Scientist: The target is a DinB-like domain-containing protein from Bacteroidota.

Target sequence: MQRLDQSEQYTLAVADAMPEKEYGFRPTGEVWSFGELMHHIAYGIRWWEANYIRKTETPWDPPPAKKGKKALMEELRKAYADLRQTAGSAKAEAGFHSTLDHVTHHRGQATVQLRLKGIVPPEYMY

Starting minibinder: SIYEHILADFDPGEIAEVFASAAFDLDFPAYRPLYARVLRAFREAVPLLSPERKAELRRLFRRAPERHPETDRAAARVFGLEEFIQ

The predicted pose of the binder on its target:
């Protein structure tokens, strides 16, 4: 639970640090925009939770990304709430950590995008 | 300008997280130049830090969750940060 609290707090802080008008920022045409990254993180939490915690065989089939900072931050909150509801199982510990490792991977990409926009990322939460 | 941001507002946990991402993406060409801009700017800033600040940053870096020493060393080699990581 401690790692889950840290992950949620920092992910939401990173998402909040990007101004709404910059959610469409795309460093190059070959990478996701900031908003697409937030959507991918939220969907990834749900997919990892389904496949590696609940052990359902859920195909990777993300819905279209929602538009706007408010909707995307709510999507993130919902993904973490569902993960928290599942995370009490000791049997699911490895799936829980791999879910959060995927978040860390893409959150690092998001902090690079903040820096490219001249925004200091939030202080890291240990 | 990104260089100035790193020098003024360095956070070792952020750099540790960026290293974790970079290690996963070493063979992902689209993101590698973006990592290089952030990490190499940090690399250029490290010699300008006081010994006390360097020691603090290394301590915080080692405390960050998601430390994978072997992948961290590989990313540090690519981006020229071996001394900071060790």
């Amino acid at each position: 639970m401690q790692r889950l609290d840290q992950s949620e707090q920092y992910t939401l802080a990173v998402a909040d640090a990007m101004p709404e008008k910059e959610y469409g920022f795309r460093p190059t045409g070959e990478v996701w925009s900031f908003g697409e990254l937030m959507h991918h993180i939220a969907y990834g939490i749900r997919w990892w939770e389904a496949n590696y915690i609940r052990k359902t065989e859920t195909p990777w089939d993300p819905p279209p990304a929602k538009k706007g900072k408010k909707a995307l931050m709510e999507e993130l909150r919902k993904a973490y709430a569902d993960l928290r509801q599942t995370a009490g199982s000791a049997k699911a510990e490895a799936g829980f950590h791999s879910t959060l490792d995927h978040v860390t991977h893409h959150r690092g990409q998001a902090t690079v995008q903040l820096r490219l926009k001249g925004i200091v990322p939030p202080e890291y939460m240990y | 300008s990104i260089y100035e941001h790193i020098l003024a507002d360095f956070d070792p946990g952020e750099i540790a997280e960026v290293f974790a991402s970079a290690a996963f993406d070493l063979d992902f060409p689209a993101y590698r130049p973006l990592y290089a801009r952030v990490l190499r700017a940090f690399r250029e800033a490290v010699p300008l830090l006081s010994p006390e600040r360097k020691a603090e940053l290394r301590r915080l870096f080692r405390r960050a969750p998601e430390r994978h020493p072997e992948t961290d060393r590989a990313a540090a080699r690519v981006f020229g940060l071996e001394e900071f990581i060790q």

Colleague: All structures and binding changes here are computational predictions, not laboratory measurements.

Scientist: The first candidate is D11Y+E14F+Y31D. Binder D11 hydrogen-bonds to the target's Y124 backbone, E14 forms a salt bridge with target R115, and Y31 touches target V31, Q109 and Q113. What happens?

Colleague: It scores far below the starting design, which remains our reference, the best so far. No reliable pose emerges. Losing several polar contacts together may explain that.

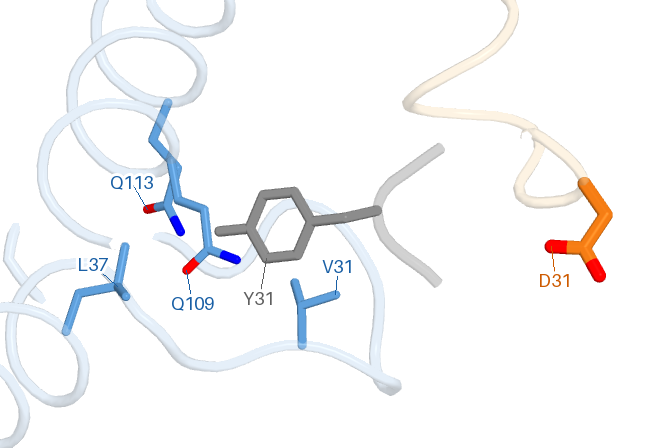
Y31D near target V31, Q109 and Q113, with the old side chain gray, the new one orange and target residues blue. The close-ups each come from a single predicted structure, whose polar contacts are dashed; some don't hold up in repeat predictions, and the text doesn't count them.

Scientist: What about D11K+E14H+F24V? It changes the same two acidic residues, plus F24, which rests against target H105.

Colleague: It is predicted to impair binding, and its placement is uncertain. Histidine, usually neutral, would probably be a poor replacement for glutamate beside target R115.

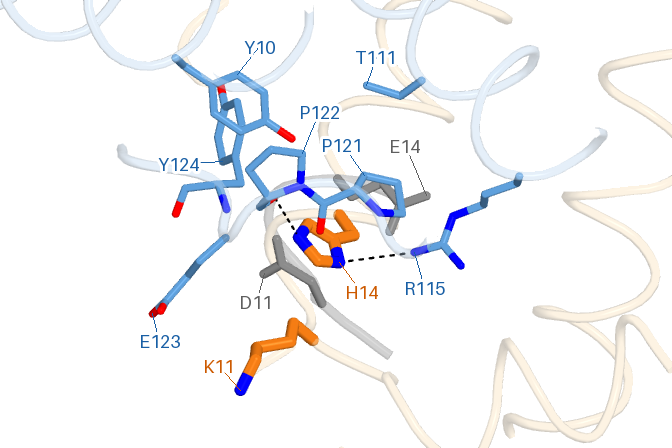
E14H and D11K near target R115, P121, E123 and Y124.

Scientist: And D11G+L34I+R40A+R63E? Besides D11, only L34 has a steady partner, target P27.

Colleague: This scores below the reference, with no dependable pose. Glycine cannot make aspartate's side-chain hydrogen bond and may loosen the loop, though the other substitutions could contribute.

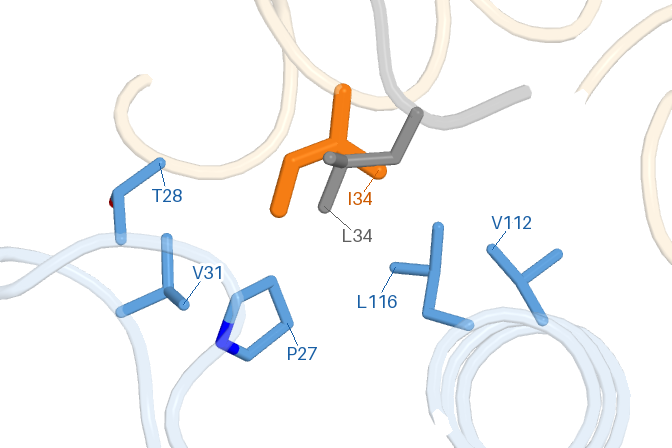
L34I near target P27, V31 and L116.

Scientist: In L7P+R37A, loop residue L7 has no lasting target contact, and R37 in helix 2 only grazes target L116. How does it fare?

Colleague: It is expected to enhance affinity and becomes the reference. The P7 backbone hydrogen-bonds to target R115, while binder H5 loses its bond there. Binder Y3 now meets target F25 and L116, and F10 meets target R115. Proline may stiffen the loop in a useful shape, but its effect isn't separated from R37A.

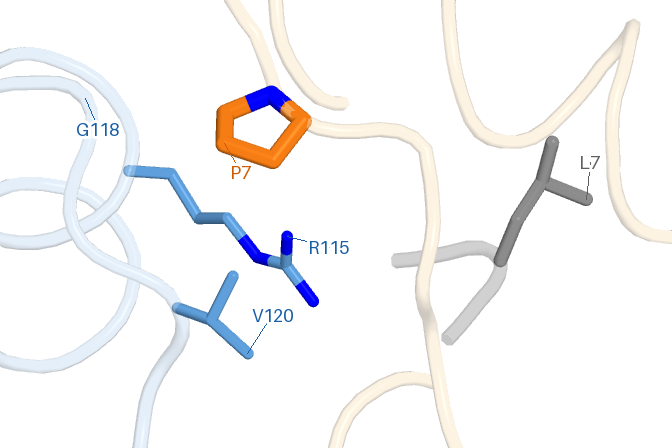
L7P near target R115, G118 and V120.

Scientist: Take A8G+E14T+E17R+R67I. In helix 1, E14 and E17 pair with target R115 and R107. R67 brushes target D101, and A8 has no regular partner.

Colleague: That is predicted to impair binding severely, leaving no trustworthy pose. A likely cause is removing both salt bridges while putting a positive charge beside target R107.

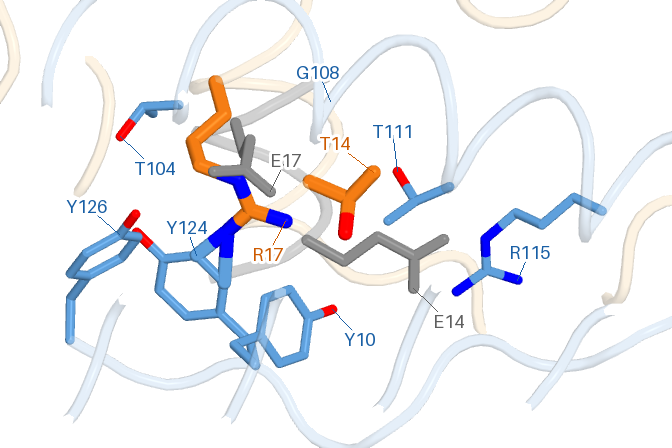
E17R and E14T near target T104, R115 and Y124.

Scientist: How about I2P+D9N+F24L+D72A? I2 skims target K117, D9 skims target R115 and V120, F24 lies against target H105, and D72 makes no steady contact.

Colleague: It scores above the reference and replaces it. N9 rests on target V120 and hydrogen-bonds through its backbone to target R115. L24 keeps the H105 contact, while P2 and A72 have no stable partners. The loop may sit better, although no single substitution can take credit.

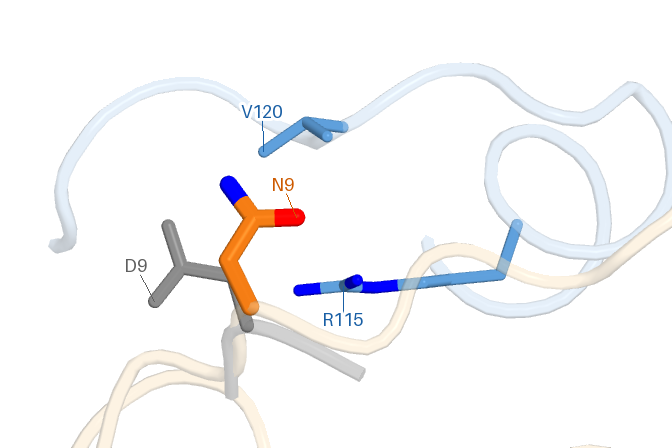
D9N near target R115 and V120.

Scientist: What does P7I+D25A+Y31Q do? P7 holds target R115 through its backbone, D25 hydrogen-bonds to target H105 and Q109, and Y31 lies against target V31 and Q109.

Colleague: Affinity is expected to drop sharply. The binder cannot be placed reliably, but alanine lacks D25's hydrogen-bonding group and glutamine lacks Y31's ring, so the hold around target Q109 plausibly suffers.

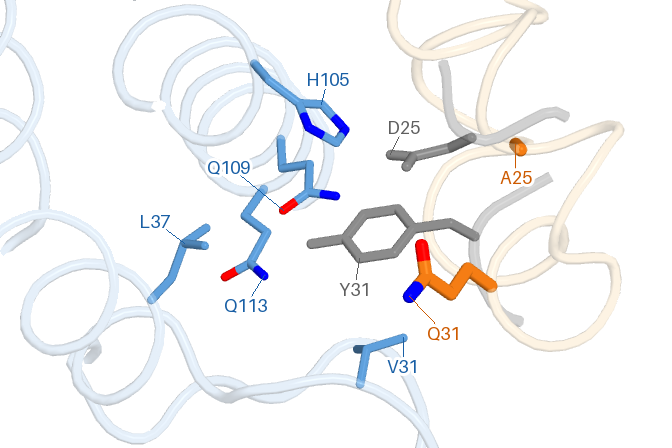
Y31Q and D25A near target V31, H105 and Q109.

Scientist: V46A+R63A+F79Y changes helices 2, 3 and 4, at positions without steady target contacts. What is the prediction?

Colleague: Improved binding, so this is the new reference. The new side chains also stay off the target, though binder D11 gains contact with target E123. The contacts don't really explain the gain.

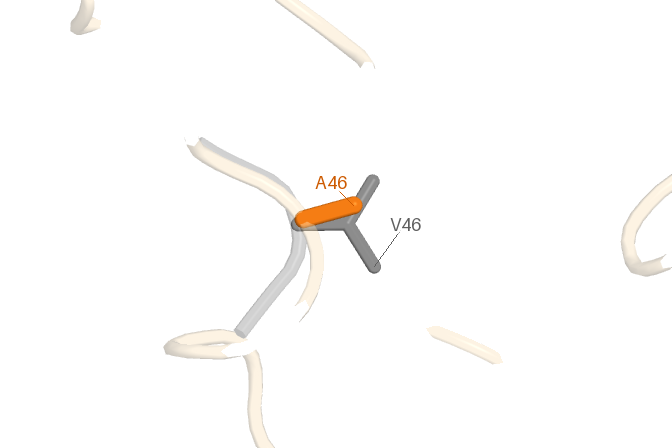
V46A, with no target residue close enough to draw.

Scientist: Consider I6W+F10E+D11M+Y31H. I6 lightly touches target R115 and L116, F10 leans on R115, D11 bonds to target Y124, and Y31 to target Q109 and Q113.

Colleague: It scores far below the reference and finds no convincing pose. Glutamate might seem suited to target R115, but any attraction may be outweighed by lost aromatic packing and hydrogen bonds.

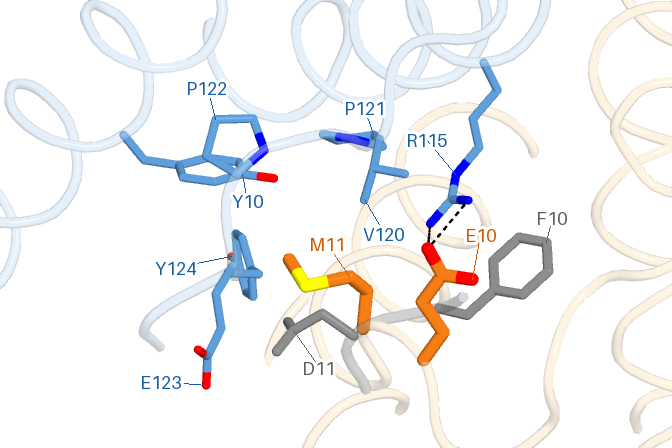
D11M and F10E near target R115, E123 and Y124.

Scientist: And A20H+P33E+L34V+L39F? Only L34, in helix 2, has steady contacts, with target P27, V31 and L116.

Colleague: This is predicted to improve binding, and all four substitutions enter the reference. V34 keeps only target P27, E33 grazes target T28, and H20 and F39 have no regular partners. Binder V18 gains target G108. The helices may settle differently, but the contacts offer no clear cause.

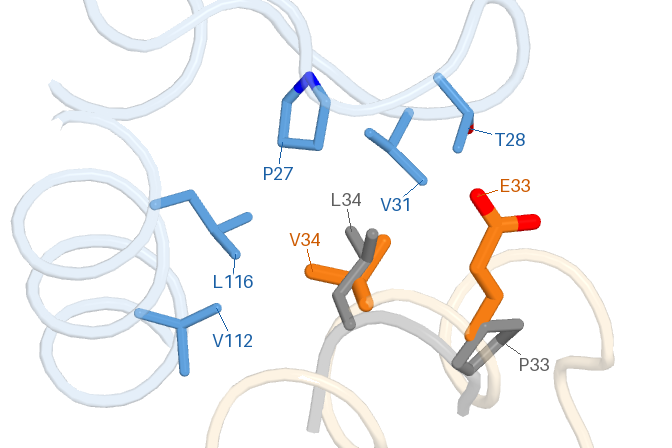
L34V and P33E near target P27, T28 and V31.

Scientist: What of E14W+E17L+S21T+Y31L? The glutamates pair with target R115 and R107, S21 bonds to the target's H105 backbone, and Y31 touches target V31 and Q109.

Colleague: It is expected to reduce affinity greatly. W14 lies across target T111, V112, R115 and P121, and L17 meets target G108 and Y124, but both salt bridges vanish. T21 loses the hydrogen bond, and L31 keeps only target V31. Added packing apparently cannot replace those polar interactions.

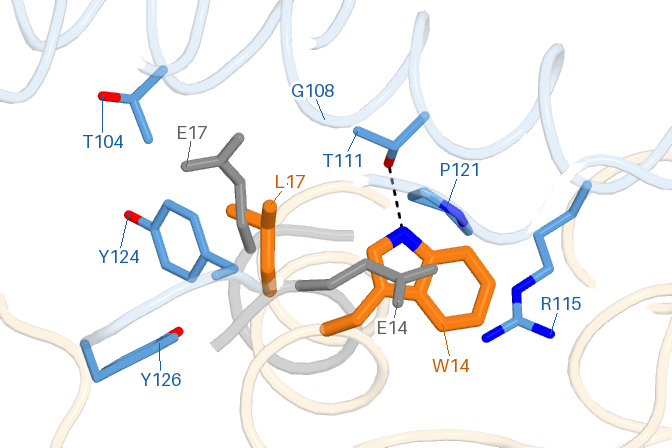
E14W and E17L near target G108, T111, R115 and Y124.

Scientist: Next is I6W+G13I+S21H+D25T. I6 touches target R115, the G13 backbone bonds to target Y126, and S21 and D25 both bond to target H105.

Colleague: It scores far below the reference, with its position unresolved. Larger side chains at 13 and 21 may crowd the face where helix 1 approaches the target.

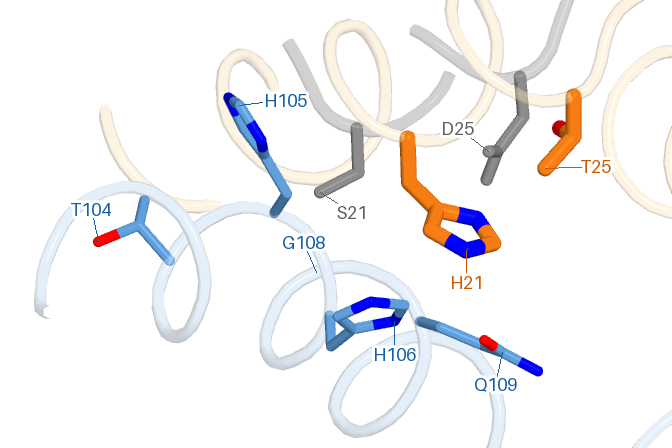
S21H and D25T near target H105, G108 and Q109.

Scientist: How does E17Q+V18M+Y31H+E33H compare? E17 pairs with target R107, V18 sits against target G108 and V112, Y31 against target V31 and Q109, and E33 brushes target T28.

Colleague: It is predicted to impair binding greatly, and no clear pose appears. Glutamine keeps glutamate's size without its charge, which hints that the salt bridge matters, though the other substitutions cloud that reading.

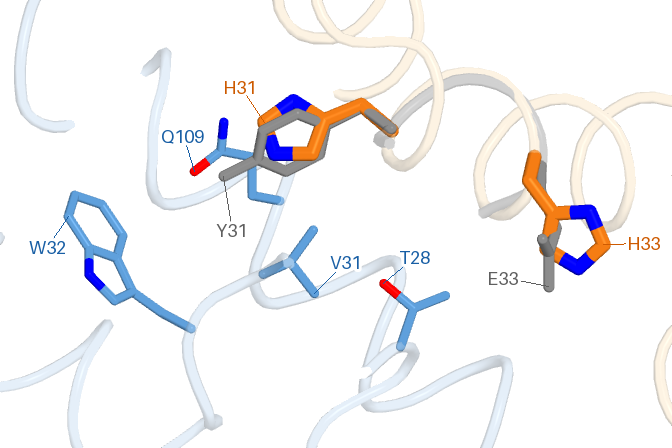
Y31H and E33H near target T28, V31 and Q109.

Scientist: What about P7A+N9P+Y31L+V34L? P7 and N9 touch target V120 and make backbone bonds to target R115. Y31 meets target V31 and Q109, and V34 meets target P27.

Colleague: It scores below the reference. Both backbone bonds survive, L31 keeps tyrosine's partners, and L34 adds target V31 and L116. However, positions 7 and 9 lose V120, and binder Y3 and E4 lose contacts too, so a less well seated loop may be responsible.

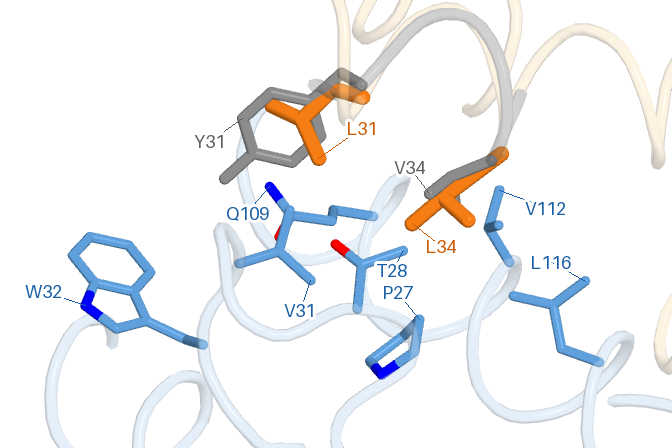
V34L and Y31L near target P27, V31, Q109 and L116.

Scientist: And P7A+D11N+I15A+V34I? P7 bonds to target R115, D11 to the target's Y124 backbone, V34 touches target P27, and I15 has no steady partner.

Colleague: A large reduction in affinity is expected. A7 loses its target contacts and N11 only skims target E123 and Y124, while A15 and I34 contact much as before. Removing D11's charge beside target E123 might seem helpful, but the lost loop bonds probably cost more.

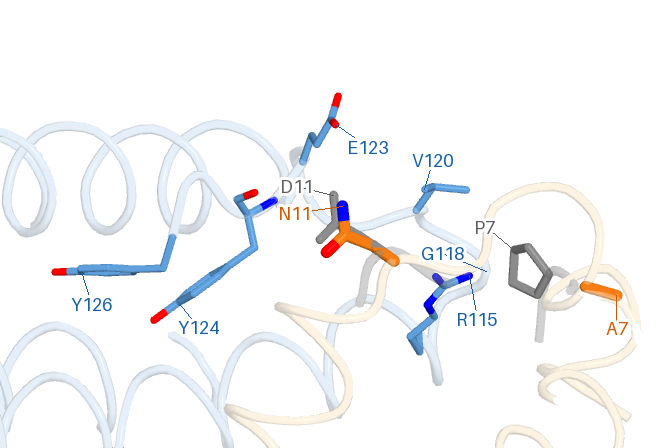
D11N and P7A near target R115, E123 and Y124.

Scientist: Take H5N+F10W+D11Y+S21Y. H5 grazes target R115 and G118, F10 rests on R115, and D11 and S21 bond to the target backbone at Y124 and H105.

Colleague: This scores far below the reference. N5 brushes target G118 and W10 keeps R115. Y11 touches target V120 and E123, and Y21 target T104 and H105, but neither retains its hydrogen bond. That suggests short polar side chains fit these sites better.

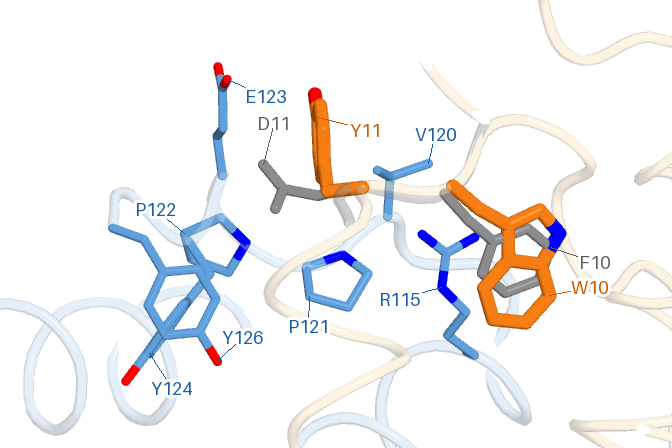
D11Y and F10W near target R115, V120 and E123.

Scientist: What happens with D25S+A30F? D25 hydrogen-bonds to target H105 and Q109, and binder A30 touches target E30.

Colleague: It is predicted to impair binding. F30 still meets target E30, but S25 hardly reaches either partner. Serine is probably too short, and new bonds from binder S21 and Y35 to those target residues seem not to compensate. A30F could also contribute.

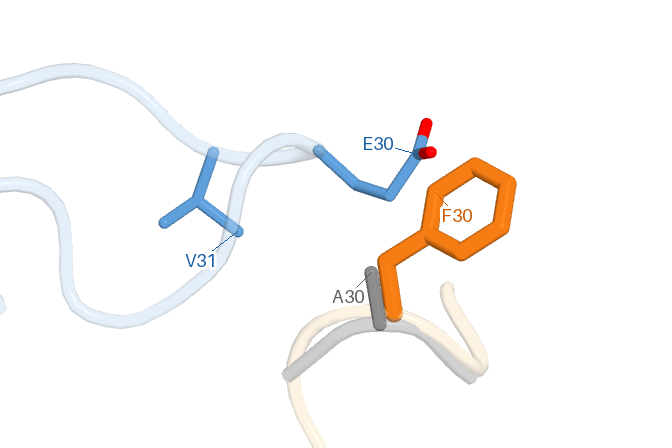
A30F near target E30 and V31.

Scientist: Which design is best overall?

Colleague: The reference that combines L7P+R37A, I2P+D9N+F24L+D72A, V46A+R63A+F79Y and A20H+P33E+L34V+L39F. It scores far above the start, with a confidently predicted interface.

Its sequence: SPYEHIPANFDPGEIAEVFHSAALDLDFPAYREVYAAVFRAFREAAPLLSPERKAELRRLFRAAPERHPETARAAARVYGLEEFIQ

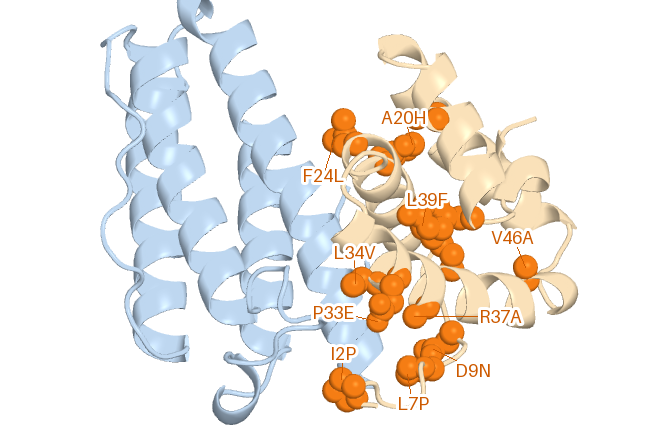
The final complex, with the target pale blue, the binder pale orange and side chains that differ from the start as orange spheres.

Scientist: So what does this target want from a binder?

Colleague: The predictions favor glutamates at binder positions 14 and 17, facing target R115 and R107, and aspartates at 11 and 25, hydrogen-bonding to target Y124 and to H105 and Q109. They favor small residues at 13 and 21, tyrosine at 31 against target V31 and Q109, and nonpolar contacts from binder V18, Y35 and V38 around target V112. In the opening loop, they favor P7 and N9, whose backbones engage target R115.

They disfavor neutralizing or reversing the four acidic residues, crowding helix 1, and trading hydrogen bonds for bulk. Because every candidate combines substitutions, each of these single-position preferences remains an inference.